The starting design is an antibody Fv, a paired heavy and light variable domain, set against non-histone chromosomal protein 6 from the fungal group Leotiomyceta. The target sequence may be just one domain of that protein.

Target: MPKEAKAKKAPKGRTEKKKKDPNAPKRGLSAYMFFANEQRENVREENPGITFGQVGKVLGERWKALNDKQRTPYEAKAAQDKKRYEDEKASYNADAEEEESS

Starting design: VH: EVQLVQSGAEVKKPGESLKISCKGSGYSFTNYSTGWVRQMPGKGLEWMGFIYAGEGETNYAPSFQGQVTISADKSISTAYLQWSSLKASDTAMYYCARKGRRGSVNGYDSWGQGTLVTVSS VL: DIQMTQSPSSLSASVGDRVTITCRASQSIFKNLAWYQQKPGKAPKLLIYAASRLLSGVPSRFSGSGSGTDFTLTISSLQPEDFATYYCQQSYLYPYTFGQGTKVEIK

All structures and effects described here are computed, with each design judged at its predicted interface, and none is measured. Binder residues carry the prefix H: or L:, target residues carry none, and numbering runs sequentially along each chain instead of following an antibody scheme.

The light chain makes most of the initial contacts. In CDR-L1, L:Phe30 rests against Arg62 and L:Lys31 against Glu46, while L:Gln27 and L:Asn32 hydrogen-bond to Gln70 and Asn42. In CDR-L3, L:Tyr92 lies on Gln39 and makes a backbone hydrogen bond to it, L:Leu93 touches Leu66 and Gln70, and L:Tyr94 meets Pro73 and hydrogen-bonds to Glu38. The framework residue L:Asp1 forms a salt bridge with Lys69. The heavy chain adds a salt bridge from H:Glu57 to Lys77 and a contact between H:Arg102 and Glu41. Each variant is compared with the working design, the best found up to that point.

The first swap, L:Phe30Asp, is predicted to impair binding severely. The CDR-L1 phenyl ring lay against Arg62, and with aspartate in its place the binder cannot be positioned reliably. A carboxylate might seem a natural partner for arginine, but the broad surface of the ring probably matters more here.

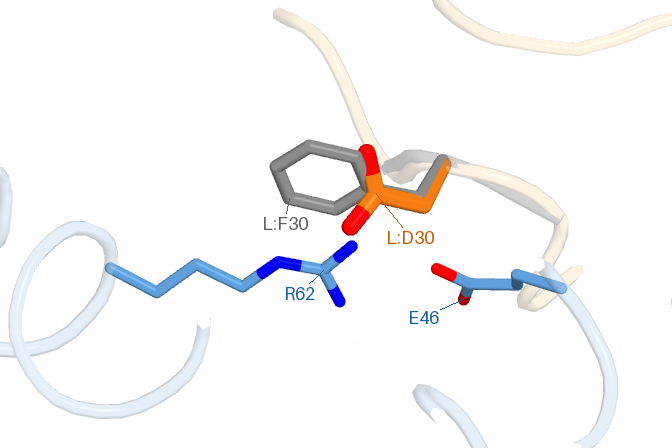
L:Phe30Asp is overlaid on the earlier pose near Glu46 and Arg62, with the old side chain gray, the new one orange and target residues blue. Only one of the repeated predictions is pictured each time, with dashes for its possible hydrogen bonds; the text follows the consensus of the predictions, so the two can differ.

L:Leu93Lys is also predicted to impair binding greatly. The CDR-L3 leucine sat against Leu66 and Gln70, whereas the lysine variant has no trustworthy placement. A charged, flexible side chain is likely a poor neighbor for the hydrophobic Leu66.

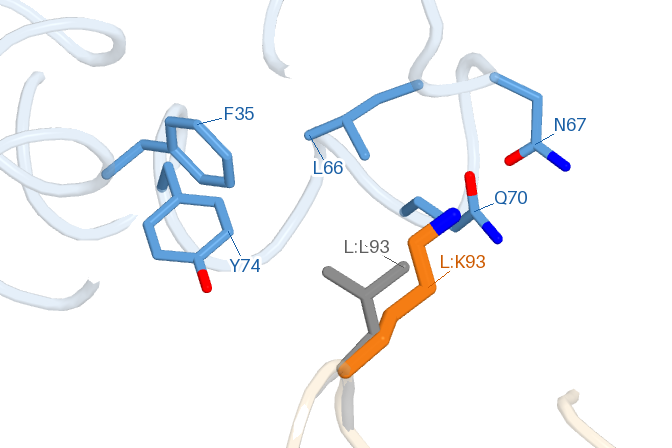
L:Leu93Lys is overlaid on the earlier pose with Phe35, Leu66, Gln70 and Tyr74.

With L:Tyr92Phe, the prediction is again a large impairment. Tyrosine met Gln39 through packing and a backbone hydrogen bond, both of which phenylalanine could in principle keep, yet the modelled complex becomes uncertain. The contacts do not explain why removing one hydroxyl costs so much in this design.

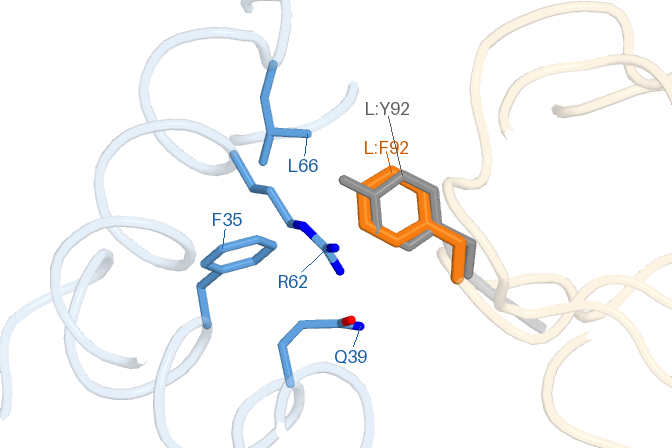
L:Tyr92Phe is shown with Phe35, Gln39, Arg62 and Leu66.

H:Arg102Lys, in CDR-H3, leaves predicted binding essentially unchanged. Lysine keeps both the positive charge and the contact with Glu41, and H:Asn106 picks up a hydrogen bond to Asn42. Arginine's guanidinium group appears dispensable, and the starting design remains the working design.

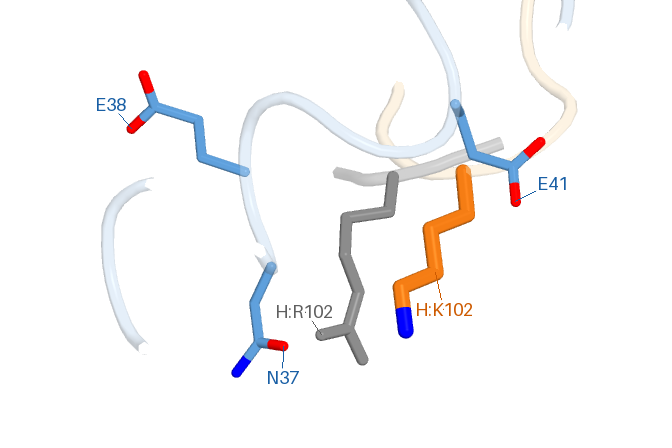
H:Arg102Lys is shown with Asn37, Glu38 and Glu41.

The combination H:Arg102Gln + H:Gly103Tyr + L:Phe30Asp is predicted to impair binding sharply. Previously H:Arg102 lay against Glu41, H:Gly103 just grazed it and L:Phe30 covered Arg62; now no dependable arrangement emerges. L:Phe30Asp was this damaging alone, so little can be learned about the two heavy-chain swaps.

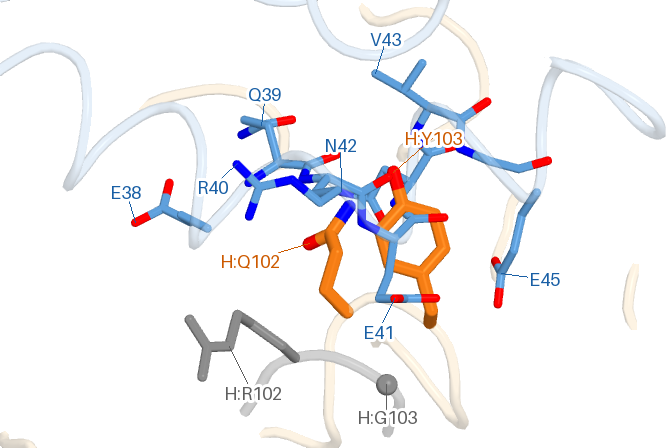
H:Arg102Gln + H:Gly103Tyr are overlaid on the earlier pose beside the target stretch from Glu38 to Glu45.

H:Gly107Lys is predicted to improve binding. Neither the glycine nor the lysine makes lasting contact with the target, but the binder shifts. H:Lys99 gains a salt bridge with Glu38, H:Glu57 reaches Phe34 and H:Asn59 meets Lys77, while the bridge from L:Asp1 to Lys69 is lost. The benefit seems indirect, perhaps because replacing a flexible glycine alters how CDR-H3 sits. This variant becomes the working design.

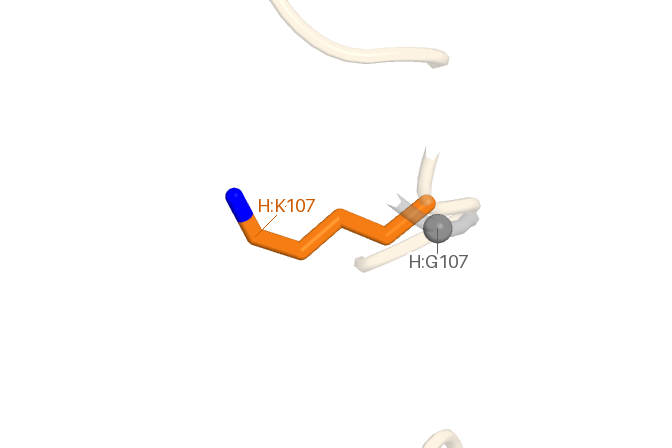
H:Gly107Lys is shown with the old binder overlaid on the new pose and no target residue near enough to draw.

On this background, L:Tyr92Arg is predicted to impair binding heavily. The tyrosine now lies against Phe35 as well as Gln39, and arginine leaves the binder without a credible position. Trading an aromatic ring for a positive charge probably suits this patch poorly, especially with Arg62 nearby.

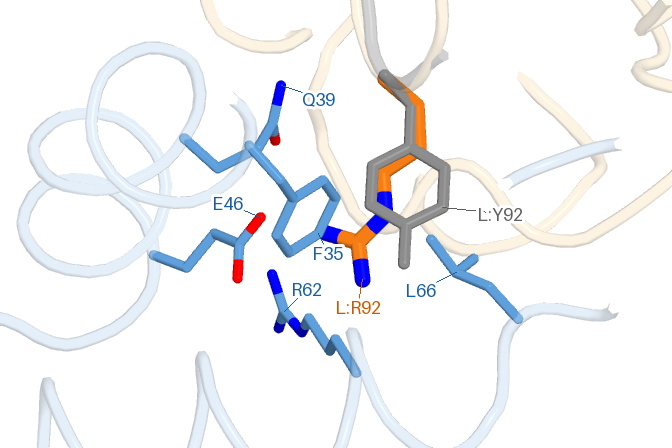
L:Tyr92Arg is overlaid on the earlier pose with Phe35, Gln39, Glu46, Arg62 and Leu66.

Next door, L:Ser91Asp is predicted to impair binding. The serine's backbone hydrogen-bonded to Gln39, but the aspartate has no persistent target contact. The binder moves and gives up the three heavy-chain contacts it had just gained with Phe34, Lys77 and Glu38. Even where only the backbone touches the target, a larger, charged side chain can apparently disturb the fit.

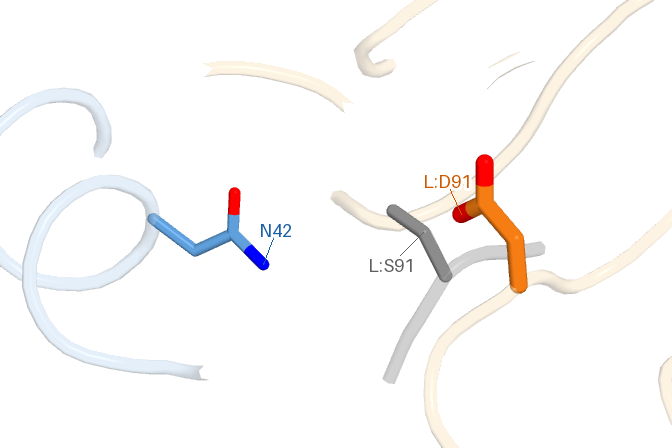
L:Ser91Asp is shown with Asn42.

Shortening a CDR-L1 side chain with L:Asn32Ser is predicted to improve binding. Asparagine hydrogen-bonded to Gln39 and Asn42; serine instead bonds to Glu46, including through the backbone. CDR-L2 joins in, with L:Ala50 against Glu46 and L:Arg53 hydrogen-bonded to the backbone of Glu45. The smaller residue may let the light chain settle closer to these glutamates, apparently outweighing the packing that H:Glu57 and H:Asn59 lose around Phe34 and Lys77. The working design now carries H:Gly107Lys + L:Asn32Ser.

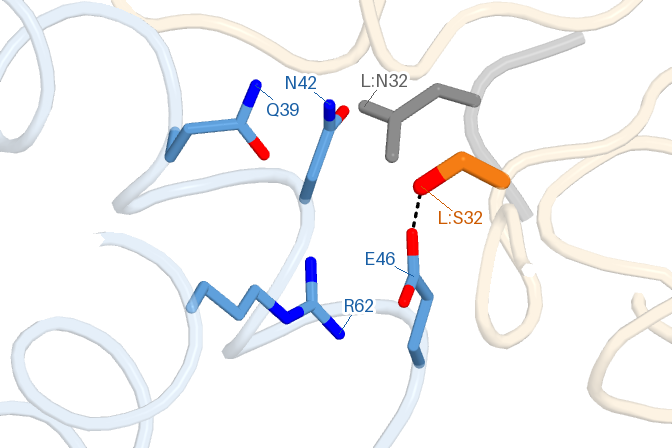
L:Asn32Ser is shown with Gln39, Asn42, Glu46 and Arg62.

H:Arg101Pro makes no appreciable difference to predicted binding. This CDR-H3 position has no regular contact with the target before or after. Its neighbor H:Arg102 comes near the like-charged Lys77 without an evident net cost. The swap is not kept.

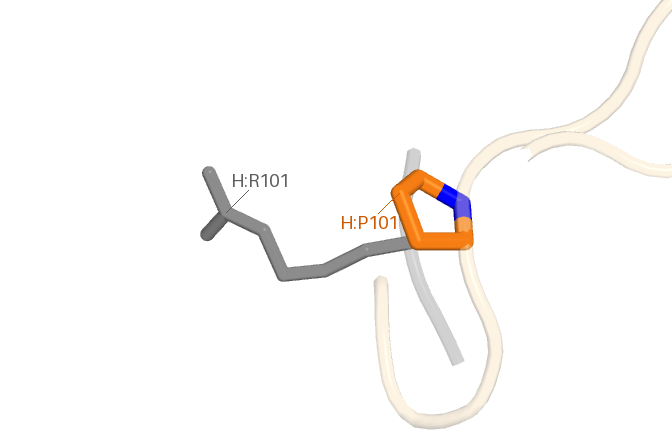
H:Arg101Pro is shown with no target residue within drawing range.

L:Tyr92Ser is predicted to impair binding. Serine preserves the backbone hydrogen bond to Gln39 but loses the ring's packing against it. Contacts appear elsewhere: H:Glu57 lies against Lys77, H:Lys107 forms a salt bridge with Glu45, and the L:Ser91 backbone bonds to Gln39. They do not compensate, which suggests that side-chain bulk at L:92 contributes something the backbone bond cannot.

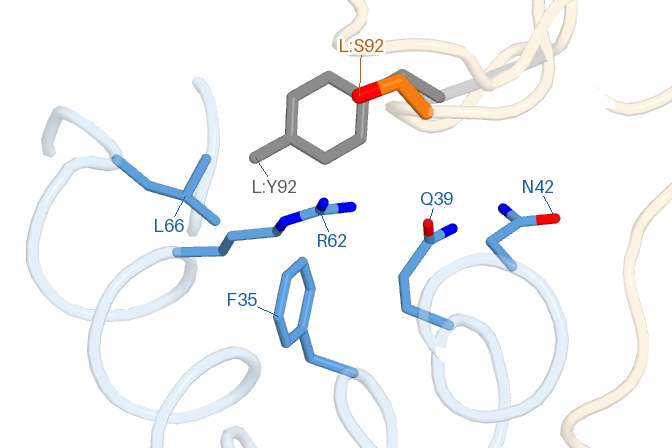
L:Tyr92Ser is shown with Phe35, Gln39, Asn42, Arg62 and Leu66.

Predicted binding holds level with H:Ser104Lys. The CDR-H3 serine only brushed Glu41 and Asn42, and the lysine only brushes Glu41, forming no salt bridge despite the opposite charges. H:Lys107 again pairs with Glu45, to no clear advantage.

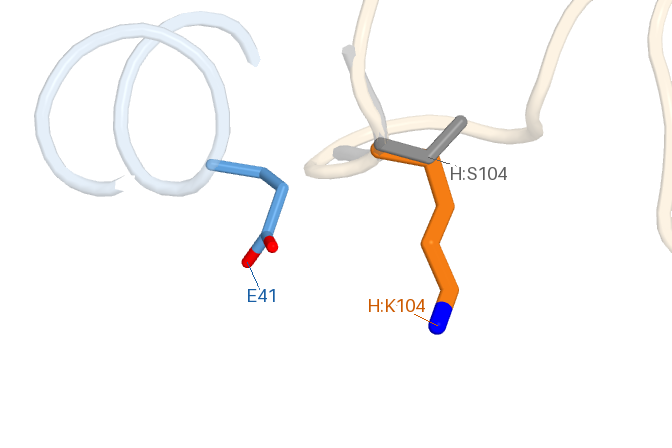
H:Ser104Lys is shown with Glu41.

H:Ser104Trp is likewise predicted to leave binding about the same. The large indole does rest against Glu41, and the bridge from H:Lys107 to Glu45 recurs. Since small, charged and aromatic residues fare alike, this position probably lies at a tolerant edge of the interface. The working design keeps its serine.

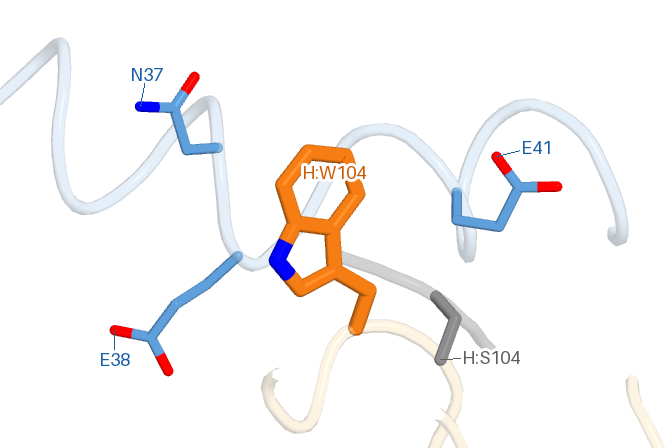
H:Ser104Trp is shown with Asn37, Glu38 and Glu41.

Together, H:Arg102Pro + H:Asp109Ala + L:Tyr92Phe are predicted to improve binding. Neither CDR-H3 position holds a contact with the target before or after, though H:Ser104 gains a backbone hydrogen bond to Asn42. L:Phe92 retains both interactions with Gln39 and also reaches Arg62 and Leu66, a plausible setting for a nonpolar ring. However, L:Tyr92Phe alone was strongly unfavorable in the starting design, so its effect seems to depend on the surrounding sequence, and no single swap can take the credit. All three enter the working design.

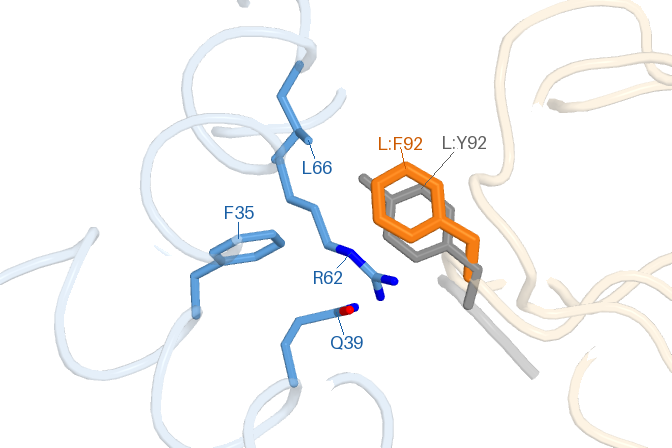
L:Tyr92Phe is shown with Phe35, Gln39, Arg62 and Leu66.

L:Lys31Ala + L:Leu93Ile + L:Tyr94Arg has little net effect on predicted binding. Alanine stays against Glu46 and adds a backbone hydrogen bond to it, while isoleucine keeps leucine's contacts with Leu66 and Gln70. Arginine replaces tyrosine's packing against Glu38 with a salt bridge, but also approaches the positive Lys77, and H:Asn106 loses its packing against Asn42. Gains and losses may cancel, and the set is not carried forward.

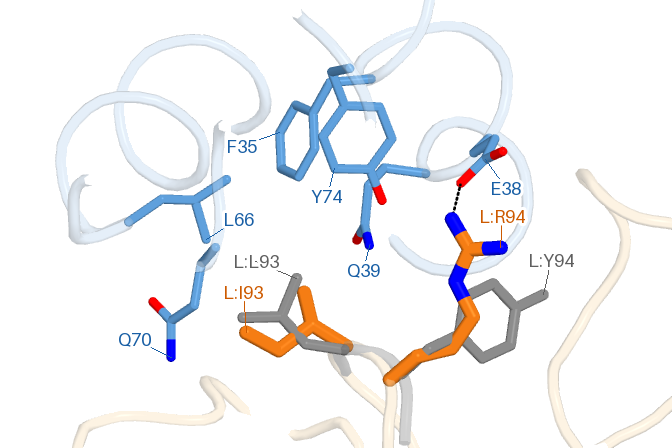
L:Leu93Ile + L:Tyr94Arg are shown with Phe35, Glu38, Gln39, Leu66, Gln70 and Tyr74.

L:Ser32Asp is predicted to impair binding by a wide margin. Aspartate gains a salt bridge with Arg62, touches Asn42 and makes a backbone hydrogen bond to Glu46, but it puts a negative charge beside the very glutamate that serine bonded to. H:Ser104 also loses its bond to Asn42, and H:Asn106 its packing there. Repulsion from Glu46 is a likely cause, since asparagine, similar in size but neutral, was tolerated in the earlier designs.

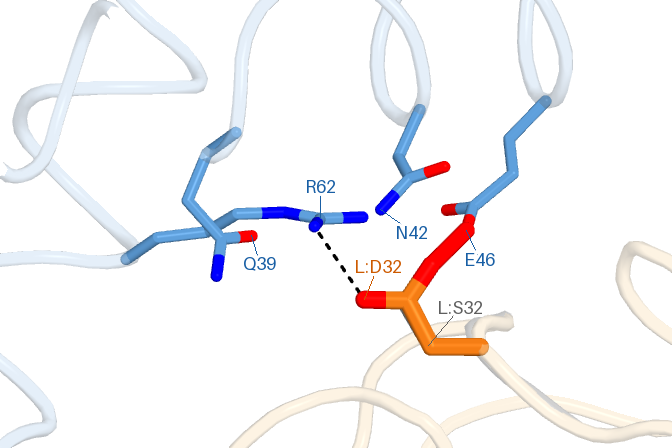
L:Ser32Asp is shown with Gln39, Asn42, Glu46 and Arg62.

The best design overall therefore carries H:Arg102Pro + H:Gly107Lys + H:Asp109Ala + L:Asn32Ser + L:Tyr92Phe. It is predicted to bind far better than the starting design, and its interface is modelled with confidence.

Final design: VH: EVQLVQSGAEVKKPGESLKISCKGSGYSFTNYSTGWVRQMPGKGLEWMGFIYAGEGETNYAPSFQGQVTISADKSISTAYLQWSSLKASDTAMYYCARKGRPGSVNKYASWGQGTLVTVSS VL: DIQMTQSPSSLSASVGDRVTITCRASQSIFKSLAWYQQKPGKAPKLLIYAASRLLSGVPSRFSGSGSGTDFTLTISSLQPEDFATYYCQQSFLYPYTFGQGTKVEIK

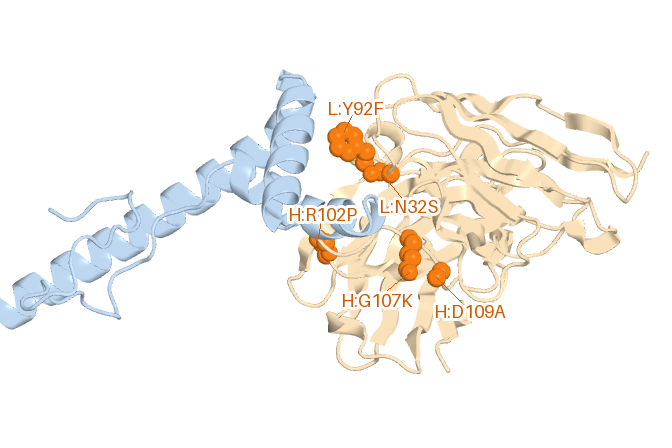
The final complex is shown with the target pale blue, the binder pale orange and the side chains that differ from the start as orange spheres.

For this largely helical site, the predictions favor an interface led by the light chain, with aromatic and hydrophobic side chains covering Gln39, Arg62 and Leu66. That means phenylalanine at L:30, leucine or possibly isoleucine at L:93, and an aromatic ring at L:92, where the choice between tyrosine and phenylalanine depends on the rest of the design. They also favor serine at L:91 and a small, neutral hydrogen-bonding residue at L:32 facing Glu46, supported by L:Ala50 against Glu46 and L:Arg53 paired with Glu45. Around this core, L:Gln27 bonds to Gln70, L:Tyr94 lies against Glu38 and H:Glu57 pairs with Lys77.

CDR-H3 meets Asn42 through backbone hydrogen bonds from H:104 and H:106, and Glu45 through H:Val105. Its side chains seem more forgiving at H:101, H:102 and H:104, while lysine is favored over glycine at H:107 even without a direct contact. What the predictions disfavor is new charge in the light-chain core, namely aspartate at L:30, L:32 or L:91, arginine at L:92 and lysine at L:93, along with shrinking L:92 to serine. On this target, an extra salt bridge is not expected to repay lost packing or a like charge placed beside Glu46.